The target was a winged helix DNA-binding protein from Actinomycetes.

Target sequence: MDELDPLIHAQARLRIMSTLAAIDADSSMSFPRLQEMLDMTAGNLSTHLRKLEDGAYVLVTKTHRGRTPVTYLELTTVGRRAFEDYMTGLRAMLGSASGTGTS

Starting nanobody, numbered sequentially along the chain: EVQLVESGGGVVQPGGSLRLSCAASGFTVRDYFMSWVRQAPGKGPEWVSSIIGPAGYTLYADSVKGRFTISRDNSKNTLYLQMNSLRPEDTALYYCARDSFSGGGIYFDVSSQGTLVTVSS

Structure prediction before any mutation:
């Protein structure tokens, strides 16, 4: 039980989760804005968002602004709790495991 | 090659301040989980602070919370640690490190050599 959530503990997915966690719980972020903040290719972002959606951490809403399709992203209730648990575990692991980490 | 080079250590009186810098090459600090770690004479490494993700989530050890501030300047690819209200127990070798994202835990795959901070009268 001392391992960090592997769905979150990855360079790209931690960056996605932390960015979505920083917006208000009632808000979402458009795909282009999220892409801009993360400086990721659309393909790379889509791949990681799909993994997070498959794990029920991210809600993907596909809609339109006029005739233009727009995709919005937000954390689910489960995803927000998982991120909070991840951060709690991270702090505990870092604070109690001085000298952990090698190579 | 991936490198981290730190600077800014020195001798300071109790209550004083120092700012450490950690310049990265070969990778982008904004993309990584970055940490400051310290090692006091005769003791093992102690985690100090981390900064995570583009939003800049910060974490601090209880022993430094309120006194130290981690930050970064993405245009200079540099990580900083502002240390205020320094105490003799803050005396240590300070280095910066990058998490490897390997396994289920925290593994620093790149670290700097370290810069000595001495807090004494």
């Amino acid at each position: 039980m001392d391992e960090l959530d592997p769905l979150i503990h990855a360079q790209a997915r931690l960056r996605i989760m932390s960015t979505l966690a920083a917006i208000d719980a009632d808000s979402s972020m458009s795909f282009p804005r999220l892409q801009e903040m993360l400086d990721m290719t659309a393909g790379n972002l889509s791949t990681h968002l799909r993994k997070l959606e498959d794990g029920a951490y991210v809600l993907v809403t596909k809609t339109h602004r006029g005739r233009t399709p727009v995709t919005y992203l937000e954390l689910t209730t489960v995803g927000r709790r998982a991120f909070e648990d991840y951060m709690t575990g991270l702090r505990a692991m870092l604070g109690s495991a001085s000298g952990t980490g090698t190579s | 090659e991936v490198q981290l080079v730190e600077s800014g250590g020195g001798v300071v009186q109790p209550g004083g301040s120092l700012r450490l810098s950690c310049a990265a090459s070969g990778f982008t600090v904004r993309d990584y989980f970055m940490s400051w770690v310290r090692q006091a004479p005769g003791k093992g490494p102690e985690w100090v602070s981390s900064i995570i993700g583009p939003a800049g989530y910060t974490l601090y050890a209880d022993s430094v919370k309120g006194r130290f501030t981690i930050s970064r300047d993405n245009s200079k690819n540099t990580l900083y640690l502002q240390m205020n209200s320094l105490r003799p127990e803050d005396t240590a070798l300070y280095y910066c490190a990058r998490d490897s994202f390997s396994g289920g835990g925290i593994y620093f795959d790149v670290s700097s050599q370290g810069t000595l901070v001495t807090v004494s009268s």

Every structure described here, and every gain, loss or tie, was computed rather than measured.

The first design, Ser50Tyr/Gly104Met/Asp109Gln, was disfavored by the calculation relative to its parent, the starting nanobody. In the parent, Gly104 formed a backbone-to-backbone hydrogen bond with target Leu4, Ser50 grazed target Leu94, and Asp109 had no lasting partner. The variant could not be placed reliably on the target. Crowding by the larger side chains at 50 and 104 was plausible, but no single substitution could be blamed.

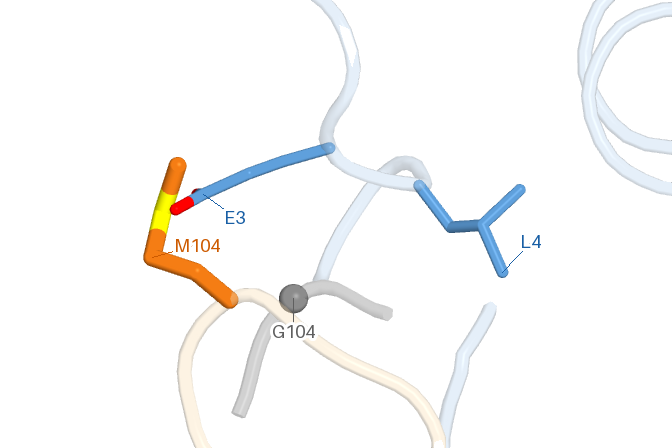
Gly104Met, overlaid on the parent's pose near target Glu3 and Leu4, with the old side chain in gray, the new one in orange and target residues in blue. In every panel, a dashed line is a polar contact in that particular model; the text counts only contacts that most of the models share.

Pro54Tyr/Gly105Ser/Ile106Asp was computed to be strongly unfavorable. Pro54 had rested against target Arg15 and Leu38, the Gly105 backbone had bonded to target His9, and Ile106 had nestled among target Leu4, Leu90, Met93 and Leu94. No dependable pose emerged for the variant. Burying a charged aspartate in that oily patch would be expected to be costly, though the other substitutions may have contributed.

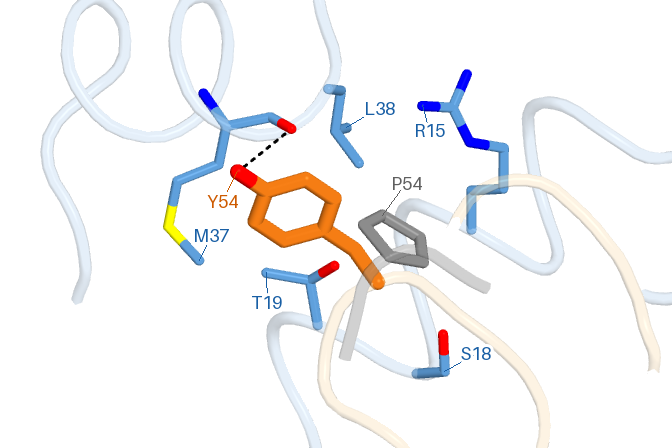
Pro54Tyr with target Arg15, Ser18, Thr19, Met37 and Leu38.

The calculation was indifferent to Asp31Glu/Asp109Asn, and the parent stayed. The longer glutamate kept the backbone hydrogen bond to target Gln11 but lost the aspartate's salt bridge with target Arg15. Binder position 109 made no stable contact either way. The tie suggested that the salt bridge was dispensable in this setting.

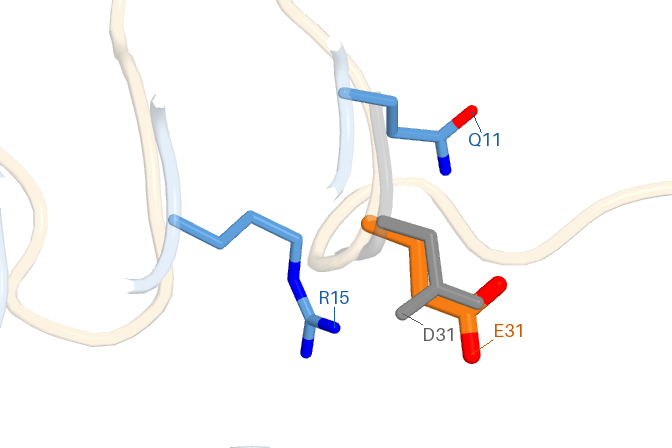
Asp31Glu beside target Gln11 and Arg15.

Gly105Tyr was computed to be neutral and was not kept. The backbone hydrogen bond to target His9 survived, and the new ring lay against target Glu3 and Met93. There was evidently room for a large side chain here, although the added packing brought no predicted benefit.

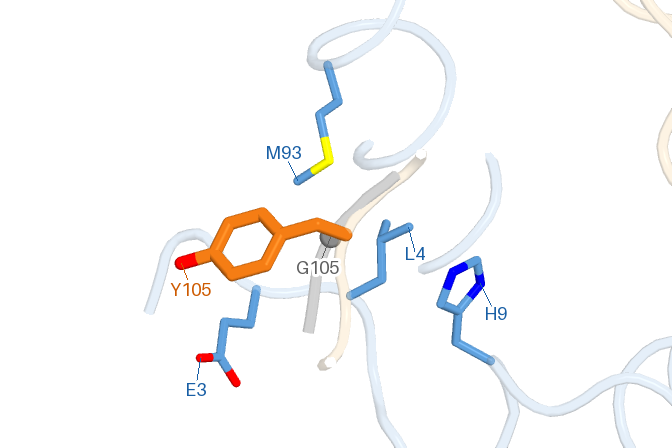
Gly105Tyr among target Glu3, Leu4, His9 and Met93.

Next door, Gly104Ala was neither favored nor disfavored, leaving the parent in place. Alanine gave up the glycine's backbone hydrogen bond with target Leu4 and only brushed that residue and target His9. The bond therefore seemed to contribute little.

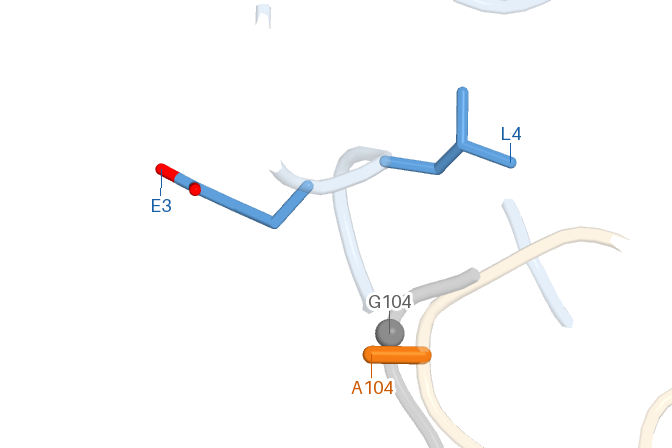
Gly104Ala near target Glu3 and Leu4.

Asp99Asn was favored by the calculation and became the new parent. The aspartate had only skimmed target His9, and the asparagine made no persistent contact, so direct interactions did not explain the gain. Removing a negative charge while keeping the side chain's shape may have suited the binder's loop. Elsewhere, binder Asp31 gained a backbone hydrogen bond to target Arg15 but came near the like-charged target Asp39. Binder Arg30 moved clear of the positive charge on target Arg15, Pro54 stopped packing against that arginine, and Gly104 lost its bond to target Leu4.

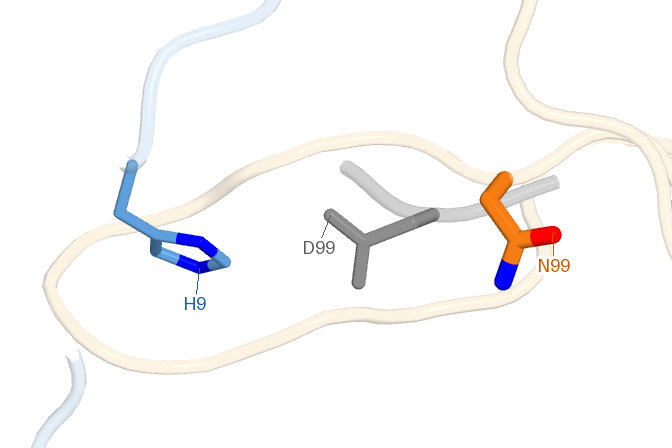
Asp99Asn shown with target His9.

On this new parent, Tyr57Phe made no appreciable computed difference and was not adopted. Both rings packed against target Phe83 and Met87. That hydrophobic stretch of helix appeared to have no particular use for the tyrosine's hydroxyl group.

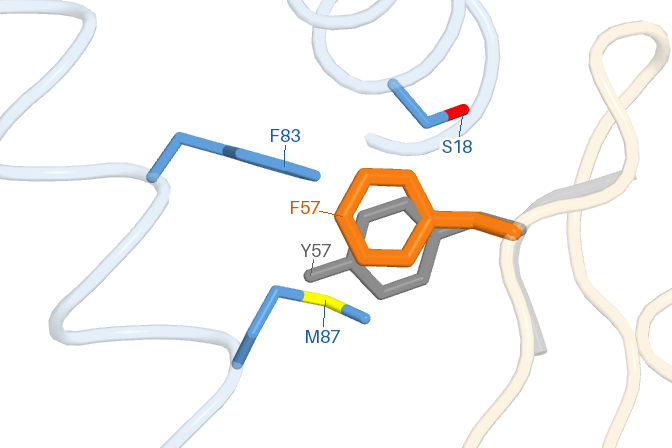
Tyr57Phe with target Ser18, Phe83 and Met87.

Phe101Val/Phe108Arg came out level with the parent, which was retained. Phe101 had covered target His9, Ala10, Gln11 and Leu14. Valine, smaller but still hydrophobic, reached the same residues, meeting Gln11 through a backbone hydrogen bond. Binder position 108 only grazed the target's C-terminal tail, before and after. Binder Arg30 lost its hydrogen bond to the backbone of target Met37, and Tyr32 its packing against target Gln11, with no evident net cost.

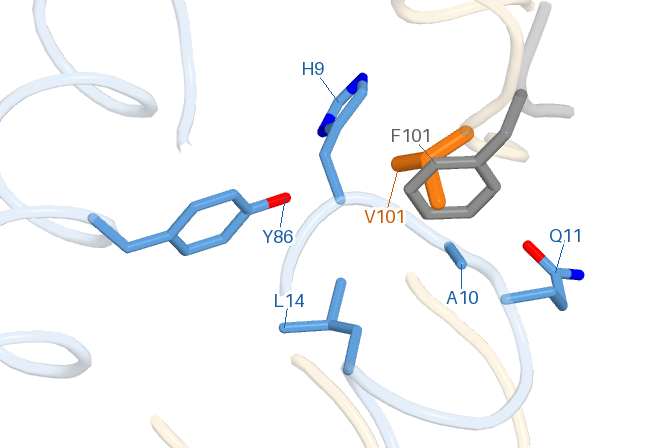
Phe101Val among target His9, Ala10, Gln11, Leu14 and Tyr86.

The calculation strongly disfavored Phe101Ser/Gly104Arg. Serine made only glancing contact with target His9, Ala10 and Gln11 and no longer reached Leu14. Arginine, replacing a glycine that hardly met the target, formed a salt bridge with target Glu3, while binder Ile106 gained packing against target Leu4. One reading was that these additions could not repay the loss of hydrophobic cover at 101, although the arginine may have carried a cost of its own.

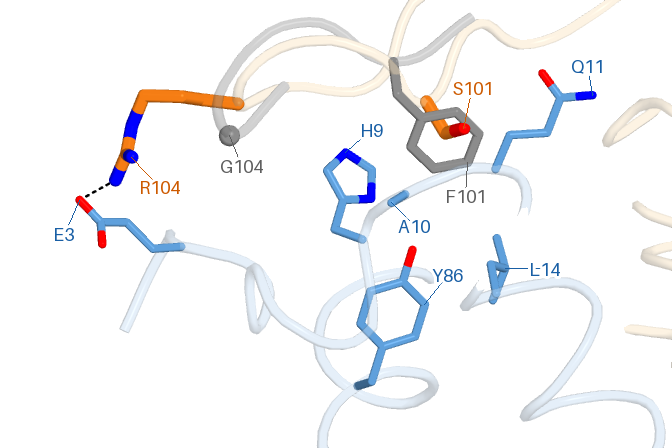
Phe101Ser and Gly104Arg with target Glu3, His9, Ala10, Gln11, Leu14 and Tyr86.

Leu59Tyr/Phe101Arg/Gly105Gln was computed to be unfavorable by a wide margin. In the parent, Leu59 lay against target Met87 and Leu90, Phe101 covered the patch around target Ala10, and Gly105 bonded through its backbone to target His9. The variant had no trustworthy pose to inspect. Putting a bulkier residue at 59 and a charged one at 101 could have disrupted either hydrophobic contact.

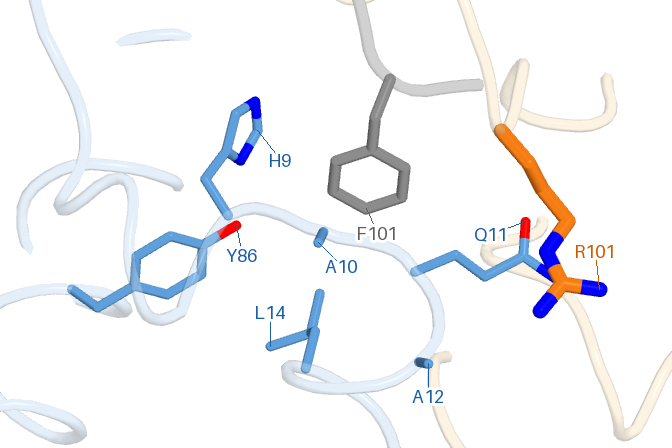
Phe101Arg, overlaid on the parent's pose, with target His9, Ala10, Gln11, Ala12, Leu14 and Tyr86.

Phe101His/Ile106Leu was heavily disfavored by the calculation. Histidine held on to target His9 and Leu14 but lost the phenylalanine's packing with Ala10 and Gln11. At binder position 106, the contacts shifted from target His9 and Leu90 to Leu90 and Leu94, and binder Asp31 moved away from target Asp39. The more polar ring may have suited its patch poorly, or leucine's different branching may have unsettled the loop; this design could not separate the two.

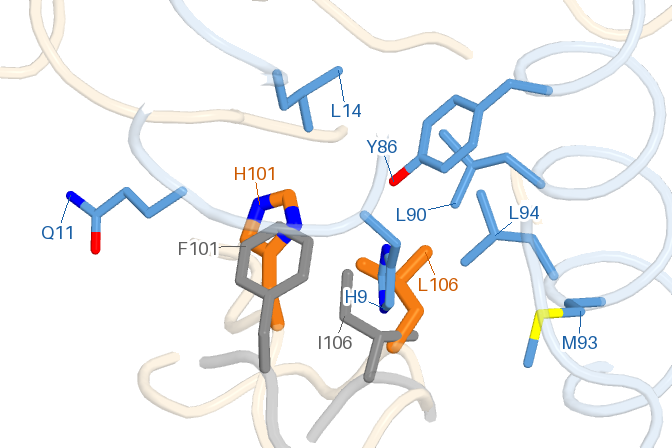
Phe101His and Ile106Leu with target His9, Gln11, Leu14, Tyr86, Leu90, Met93 and Leu94.

For Asp31Met/Pro54Lys/Tyr107Phe, the computed effect was sharply unfavorable. Methionine kept the backbone hydrogen bond to target Gln11 and removed the like-charge pairing with target Asp39, but it merely leaned on target Arg15, where aspartate had made a salt bridge and a backbone hydrogen bond. Pro54 had touched target Thr19, Met37 and Leu38, whereas lysine reached only Met37. Binder position 107 stayed at the fringe of the target's tail. Removing an acid and adding a base near the target's positive Arg15 may have been a poor electrostatic match.

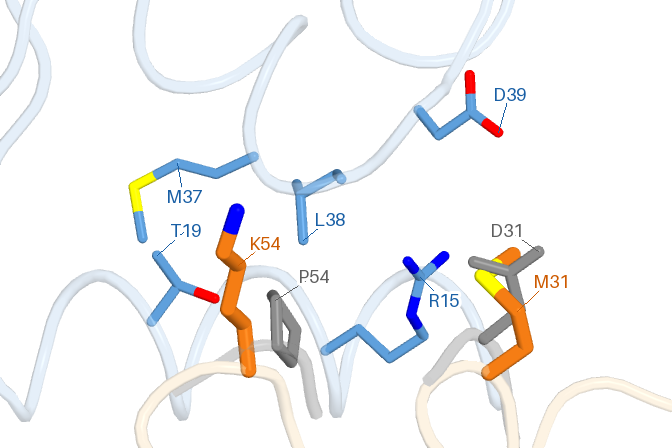
Asp31Met and Pro54Lys beside target Arg15, Thr19, Met37, Leu38 and Asp39.

Tyr32Lys/Pro54Val/Tyr57Phe was computed to be favorable, and all three substitutions were carried forward. Lys32 gave up the tyrosine's contact with target Gln11, and Val54 kept only target Met37 from the proline's partners. Phe57, however, now spread across target Ser18, Ala21 and Ala22 as well as Phe83 and Met87. Binder Leu59 added packing against target Arg91 and binder Ser100 a hydrogen bond to target Gln11, while Asp31 lost its backbone bond to target Arg15 and its closeness to target Asp39. Since Tyr57Phe alone had been neutral, the gain apparently needed at least one of its companions. Perhaps replacing the rigid proline let the ring settle differently.

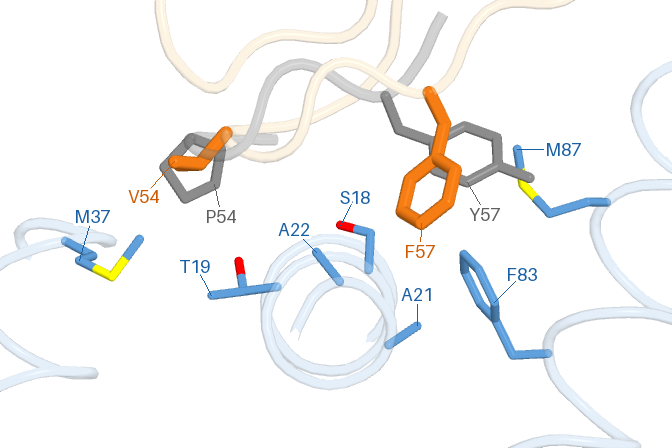
Tyr57Phe and Pro54Val with target Ser18, Thr19, Ala21, Ala22, Met37, Phe83 and Met87.

Ser50Val was disfavored by the calculation. Valine packed against target Leu94, which serine had scarcely reached, but binder Phe33 lost that same leucine and met target Leu14 instead. Binder Ser100 also lost its bond to target Gln11, while Asp31 gained packing against target Arg15. The added hydrophobic bulk may have displaced a neighbor more than it filled a gap.

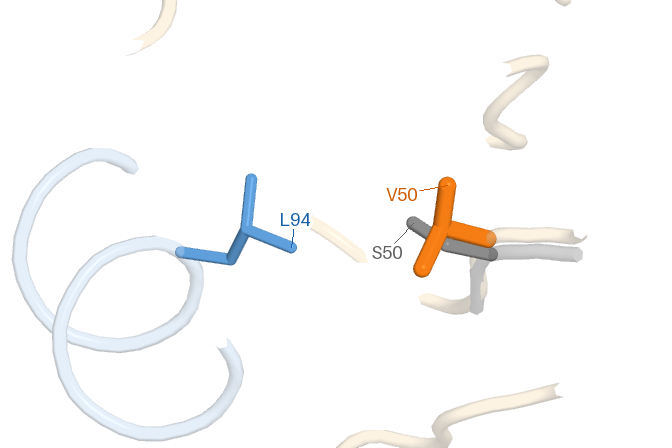
Ser50Val next to target Leu94.

Lys32Tyr/Phe33Ile was favored by the calculation and replaced the parent. The restored Tyr32 lightly touched target Gln11, where lysine had made no stable contact. Ile33 sat against target Leu14 and Leu90, in place of the phenylalanine's Leu90 and Leu94. Binder Ile52 also gained target Leu90, and Asp31 a backbone hydrogen bond to target Gln11. Against that, hydrogen bonds from binder Arg30, Ser100 and Gly104 disappeared, and Arg30 again approached target Arg15. A compact, branched side chain may have fitted better between the leucines, but the credit could not be divided between the substitutions.

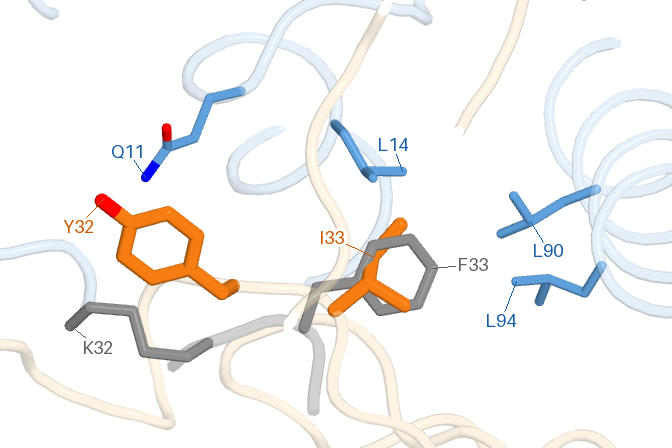
Phe33Ile and Lys32Tyr with target Gln11, Leu14, Leu90 and Leu94.

Phe57Ala/Phe101Leu was computed to be unfavorable. Alanine reduced the ring's broad contact with target Ser18, Ala21, Ala22, Phe83 and Met87 to a faint touch on Met87. Leu101 kept target His9 and Ala10 but lost Gln11. Binder Val54 gained target Leu38, and Ile33 lost target Leu90. The space left at 57 seemed the likelier cause, given that valine had been tolerated at 101, though neither substitution was tested alone.

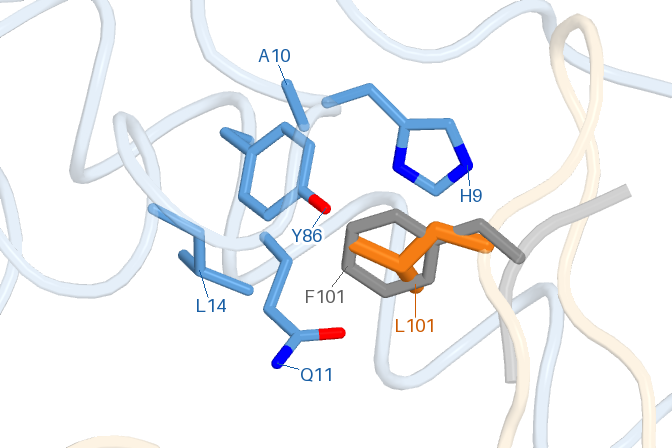
Phe101Leu among target His9, Ala10, Gln11, Leu14 and Tyr86.

The best design overall came from Lys32Tyr/Phe33Ile and differed from the start by Phe33Ile/Pro54Val/Tyr57Phe/Asp99Asn. The calculation strongly favored it over the starting nanobody, and its interface was predicted with confidence.

Its sequence: EVQLVESGGGVVQPGGSLRLSCAASGFTVRDYIMSWVRQAPGKGPEWVSSIIGVAGFTLYADSVKGRFTISRDNSKNTLYLQMNSLRPEDTALYYCARNSFSGGGIYFDVSSQGTLVTVSS

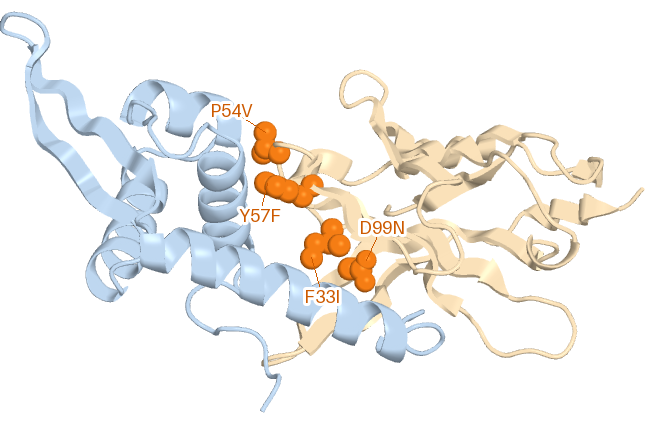
The whole final complex, with the target in pale blue, the binder in pale orange and the side chains that differ from the start as orange spheres.

Taken together, the predictions favored a binder that laid well-fitted hydrophobic side chains across the target's helices. Binder Ile33 and Ile52 met target Leu14 and Leu90, while the aromatic Phe57 spanned target Ser18, Ala21, Ala22, Phe83 and Met87. Binder Trp47, Leu59, Ile106 and Phe108 covered the helical face from target Met87 to Leu94. Position 101, over target His9 and Ala10, appeared to need a nonpolar side chain, with phenylalanine retained and valine tolerated. Around this core, binder Asp31 and Asp62 paired with target Arg15 and Arg91, respectively, and the backbones of Asp31, Tyr60 and Gly105 supplied hydrogen bonds. Neutral asparagine was preferred to aspartate at binder position 99, the only gain traced to a single substitution.

The predictions argued against valine at binder position 50. They also disfavored designs with tyrosine at 50, a polar or charged residue at 101, aspartate or leucine at 106, tyrosine or lysine at 54, a long side chain at 104, or alanine at 57, although each of these came with other substitutions. Extra contacts alone did not earn a better prediction, and the favored designs all kept the hydrophobic core covered.